# Mutating an antibody Fv against biotin carboxyl carrier protein

Target, a bacterial biotin carboxyl carrier protein of acetyl-CoA carboxylase: MAQERTIKSPLPGVFYRRPNPESEPYVKEGDRIEAGTTIGLVGVMKSFHEIKADSGGVVVRFLVENEEPIRVGQDLLVLGD

Starting Fv: VH: QVQLQESGPGLVKPSETLSLTCTVSGFSSSRLTVHWVRQAPGKGLEWLGVINLLKNTDYNTPFTSRLTISVDTSKNQFSLKLSSVTAADTAVYYCAREHKAAFDHWGQGTLVTVSS VL: EIVLTQSPDFQSVTPKEKVTITCRASQSVDFLLHWYQQKPDQSPKLLIKHAKKLESGIPSRFSGSGSGTDFTLTINSLEAEDAATYYCQQMVALPSTFGQGTKLEIK

The starting site combined a largely nonpolar patch (P12, G13, V14, V44) with a stretch of strand and loop that included L63, P69, R71, V72, D75 and V78. Binder residues are marked VH or VL, and unmarked residues are the target's. Numbering is sequential along each chain. All structures were modeled, so every effect on binding is a prediction rather than a measurement.

## VH L54V / VL A93M

VH L54 in CDR-H2 lay against L63, D75 and V78, while VL A93 in CDR-L3 had no stable contact. If both mutations were made, binding would probably be greatly improved, so this variant became the parent sequence.

VL M93 reached V72, and VH V54 kept only L63, which VH L53 now touched too. The added nonpolar contact may have helped, but neither mutation was tested alone.

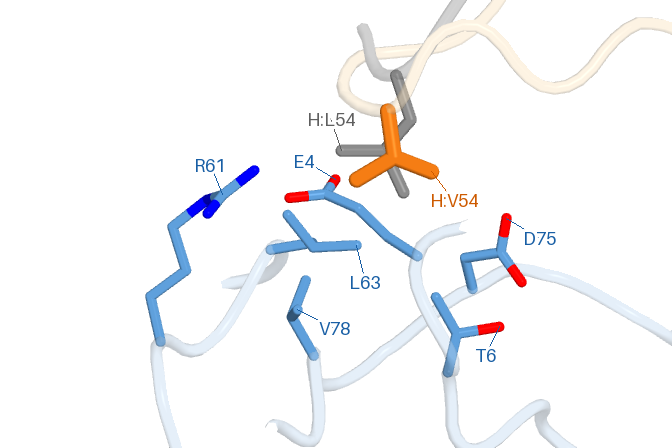
VH L54V, with the old side chain gray, the new one orange, and target residues including L63, D75 and V78 blue. These views use one predicted model apiece and draw its polar contacts as dashes; the text follows the consensus of the predictions, so the two can differ.

## VH S28T

VH S28 in CDR-H1 had no lasting contact with the target. Introduced into the parent sequence, threonine gave an improved predicted affinity and was kept.

It made no steady contact either. Elsewhere, VH R31 replaced VH L53 and VH V54 against L63 and formed a salt bridge with E65, while VH N56 hydrogen-bonded to T6. The benefit was probably indirect.

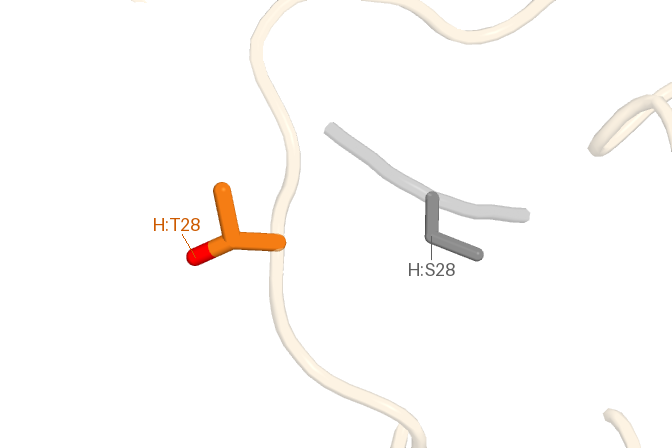
VH S28T, with the old binder overlaid on the new pose and no target residue near enough to draw.

## VH H35W/N52H

VH H35 in CDR-H1 grazed R71, and VH N52 in CDR-H2 hydrogen-bonded to D75. Should this pair be adopted, the model indicated, the target would be held far more weakly. It was dropped.

VH W35 still only grazed R71, and VH H52 bonded to R71 instead of D75. VH R31 lost its contacts, and VH N56 its bond to T6. The larger rings may have displaced the loops.

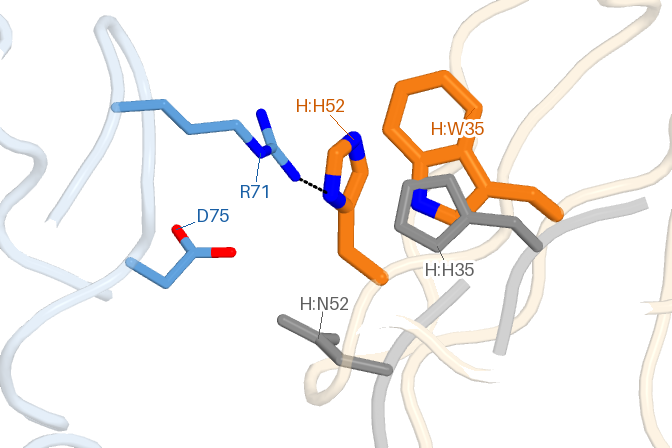
VH H35W/N52H with R71 and D75.

## VH K100Y

VH K100 in CDR-H3 rested on E68 and P69. If tyrosine were substituted, binding would probably be about the same, so the parent sequence stood.

Tyrosine kept both contacts and hydrogen-bonded to E65, while VH R31 bonded to the L63 backbone. These bonds may only have repaid the cost of displacing water.

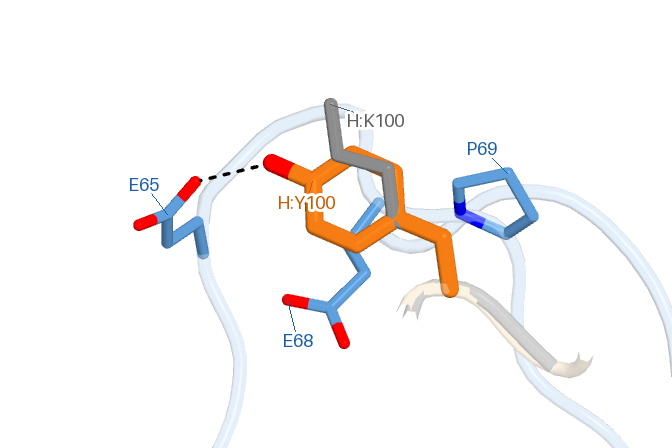
VH K100Y with E65, E68 and P69.

## VH N52E/K100H

VH N52 bonded to D75, and VH K100 lay on E68 and P69. Introduced together, the mutations compromised predicted affinity and were set aside.

VH H100 kept both contacts, and VH R31 gained a salt bridge with E68. VH E52 paired with R71 but also sat against D75, where repulsion between carboxylates may have outweighed the gains.

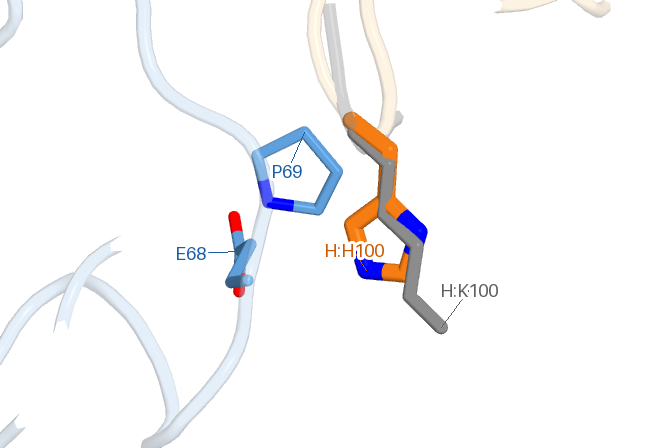
VH K100H with E68 and P69.

## VL L32I

VL L32 in CDR-L1 leaned on R71. Should isoleucine replace it, a weaker hold would be expected, so leucine stayed.

VL I32 merely brushed P12, G13 and I70. Branching nearer the backbone may have fitted this spot poorly.

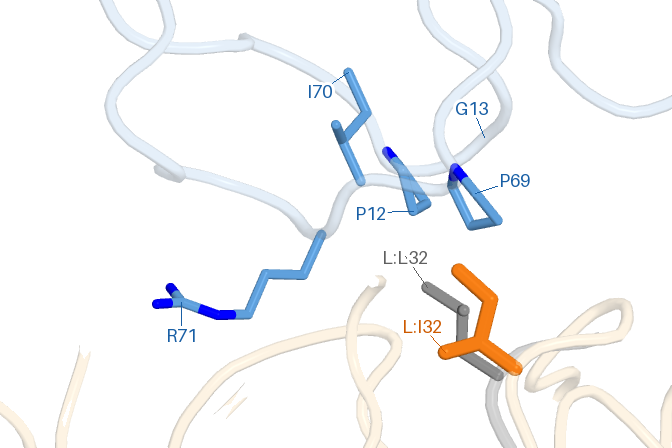
VL L32I with P12, G13, P69, I70 and R71.

## VL D30L/V92L

VL D30 in CDR-L1 skimmed P12 and V44. VL V92 in CDR-L3 touched P12 and shared a backbone hydrogen bond with V72. If both became leucine, binding would probably be little changed, and the parent sequence was retained.

VL L30 settled onto P12 and V44, VL L92 kept the valine's contacts, and VL L32 left R71. Gains and losses may have canceled.

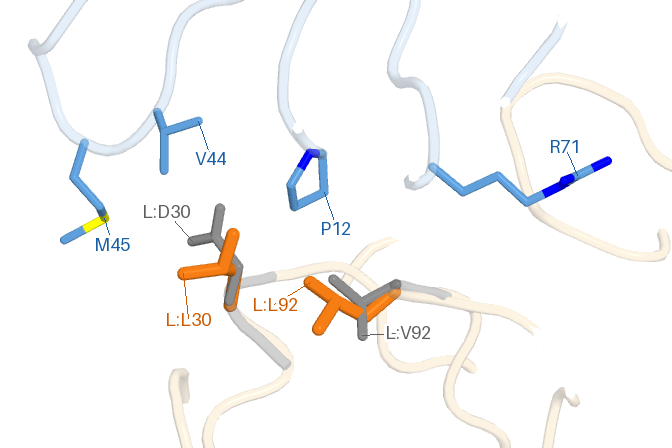
VL D30L/V92L with P12, V44, M45 and R71.

## VH N56S / VL L94N

VH N56 in CDR-H2 hydrogen-bonded to T6 and D75, while VL L94 in CDR-L3 lay against R71. Introduced together, the mutations gave a much lower computed affinity and were discarded.

VH S56 had no stable contact, probably being too short, and VL N94 exchanged packing for a hydrogen bond to R71. Either change could have caused the drop.

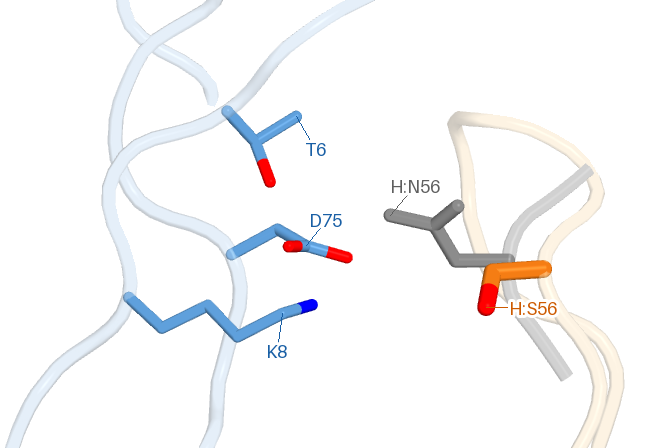
VH N56S with T6, K8 and D75.

## VH N52Y / VL V92Y

VH N52 bonded to D75, and VL V92 met P12 and the V72 backbone. Should both tyrosines be adopted, the predicted hold would be far weaker. Neither was kept.

The variant had no reliable pose, so contacts could not explain the result. Crowding by the rings was one possibility.

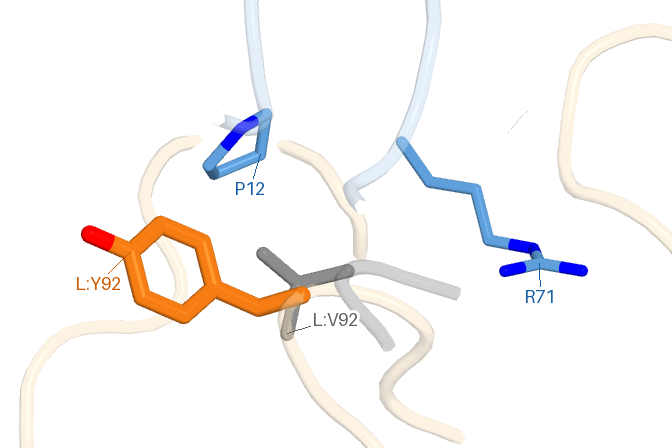
VL V92Y with P12 and R71.

## VL M91Y

VL M91 in CDR-L3 touched R71 only lightly. If it became tyrosine, binding would probably be severely compromised, so methionine remained.

Yet VL Y91 pressed against R71 and hydrogen-bonded to it, and VH R31 gained interactions with L63, V64 and E68. These contacts did not explain the loss, though the ring may have been hard to accommodate.

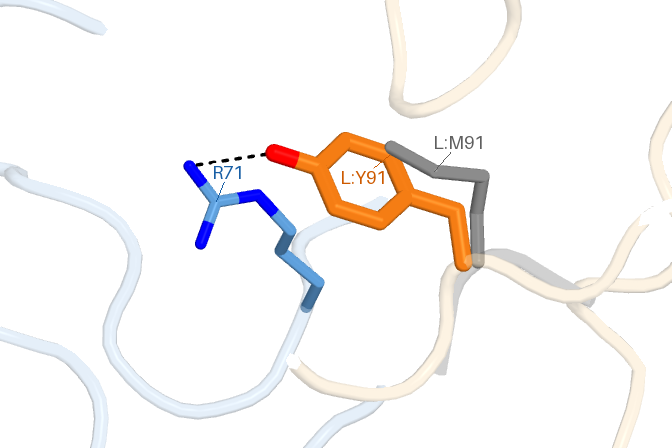
VL M91Y with R71.

## VL L94D

VL L94 offered R71 a nonpolar surface. Introduced alone, aspartate sharply reduced predicted affinity and was rejected.

No dependable pose emerged. Since the variant containing VL N94 also fared badly, this position probably suited a hydrophobic side chain better than a short polar one, even one opposite in charge to R71.

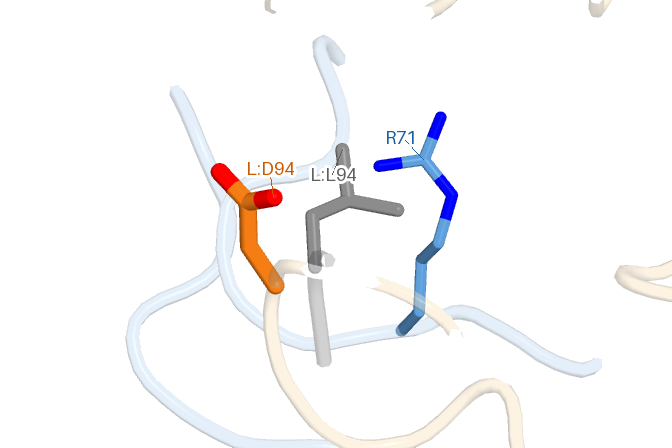
VL L94D, overlaid on the earlier design's pose, with R71.

## VH E98D / VL F31R

VH E98 in CDR-H3 formed a salt bridge with R71, and VL F31 in CDR-L1 covered G13, V14 and P69. Should both mutations be adopted, the target would likely be held much more weakly, and on that prediction the parent sequence stood.

The shorter VH D98 lost the bridge, and VL R31 only grazed V14. VH N56 also lost its bond to T6, and VL L32 left R71. Both reduced reach and a charge on the nonpolar patch were plausible causes.

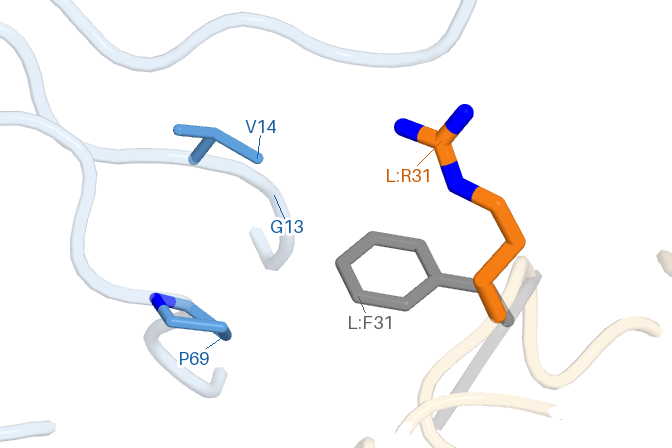
VL F31R with G13, V14 and P69.

## VH A102V / VL D30L

VH A102 in CDR-H3 had no persistent contact, and VL D30 skimmed P12 and V44. If both mutations were made, binding would probably be improved. This variant became the parent sequence.

VL L30 again covered P12 and V44 as VL L32 left R71, while VH V102 made no steady contact. Because VL D30L had brought no gain alongside VL V92L, the accompanying mutation seemed to matter, here perhaps by supporting CDR-H3.

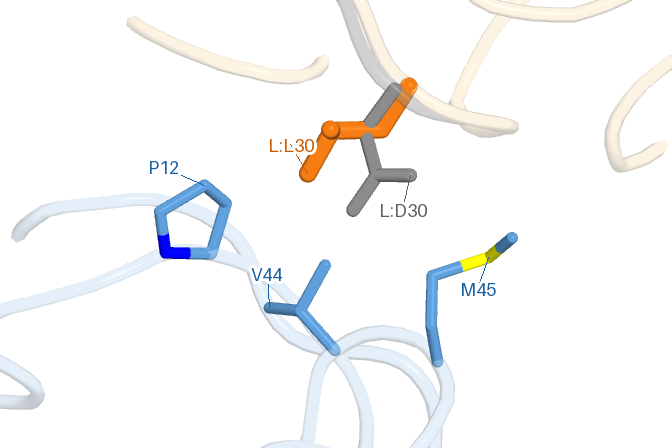
VL D30L with P12, V44 and M45.

## VH V54D / VL V92A

VH V54 now rested on E4, while VL V92 still met P12 and V72. Introduced together, the mutations gave a far poorer modeled affinity and were not carried forward.

VL A92 preserved the valine's contacts. VH D54 gained a salt bridge with R61 and a backbone bond with E4, but brought its charge near the E4 carboxylate, and VH N56 lost its bonds to T6 and D75. This suggested a disturbed CDR-H2, without excluding a cost from alanine.

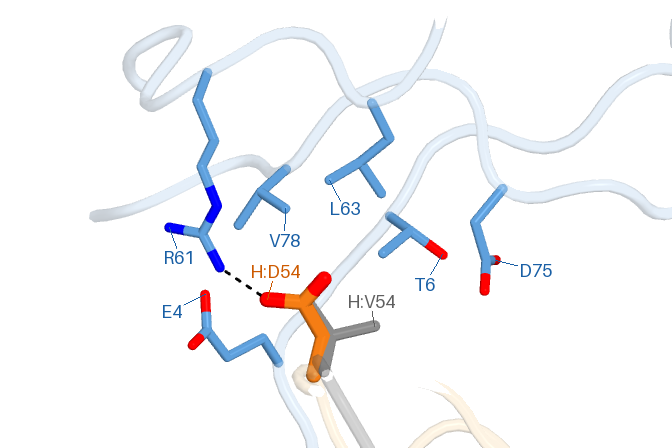
VH V54D with target residues including E4, T6, R61 and D75.

## VL M91E

VL M91 still made only glancing contact with R71. Should glutamate be adopted, the target would be held about equally tightly in the model, so the parent sequence was unchanged.

VL E91 lay against R71 and formed a salt bridge with it. The cost of burying another acid, with VH E98 already paired to R71, may have offset the attraction.

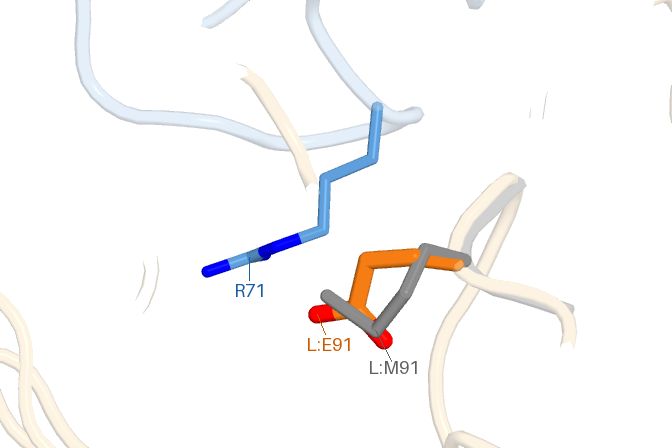
VL M91E with R71.

## The final design and what the target favored

The best design carried VH S28T/L54V/A102V and VL D30L/A93M. It had a confidently modeled interface and was predicted to bind far better than the starting Fv.

Final sequence: VH: QVQLQESGPGLVKPSETLSLTCTVSGFTSSRLTVHWVRQAPGKGLEWLGVINLVKNTDYNTPFTSRLTISVDTSKNQFSLKLSSVTAADTAVYYCAREHKAVFDHWGQGTLVTVSS VL: EIVLTQSPDFQSVTPKEKVTITCRASQSVLFLLHWYQQKPDQSPKLLIKHAKKLESGIPSRFSGSGSGTDFTLTINSLEAEDAATYYCQQMVMLPSTFGQGTKLEIK

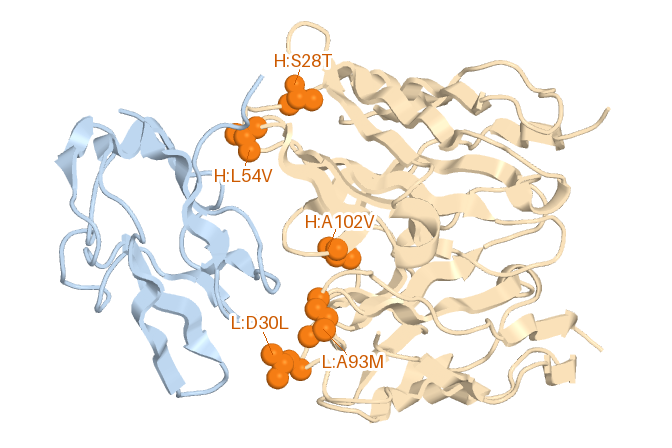
The final complex, with the target pale blue, the binder pale orange and the mutated side chains as orange spheres.

The predictions favored flanking R71 with a long acid at VH 98 and a hydrophobic side chain at VL 94. They also favored nonpolar cover nearby: aromatic VL F31 over G13, V14 and P69, VL L30 and VL V92 on P12, and VL M93 on V72. On the polar side, the best design used the amides of VH N52 and VH N56 to bond with D75, the latter also reaching Q3 and T6, while VH R31 paired with E65. Many of these preferences rested on paired mutations or on contacts alone.

VH 100 tolerated tyrosine and VL 91 glutamate, but extra hydrogen bonds or salt bridges did not ensure a predicted gain. The predictions argued against tyrosine at VL 91, isoleucine at VL 32 and short polar residues at VL 94. More tentatively, they disfavored rings at VH 52 and acids placed beside D75 or E4.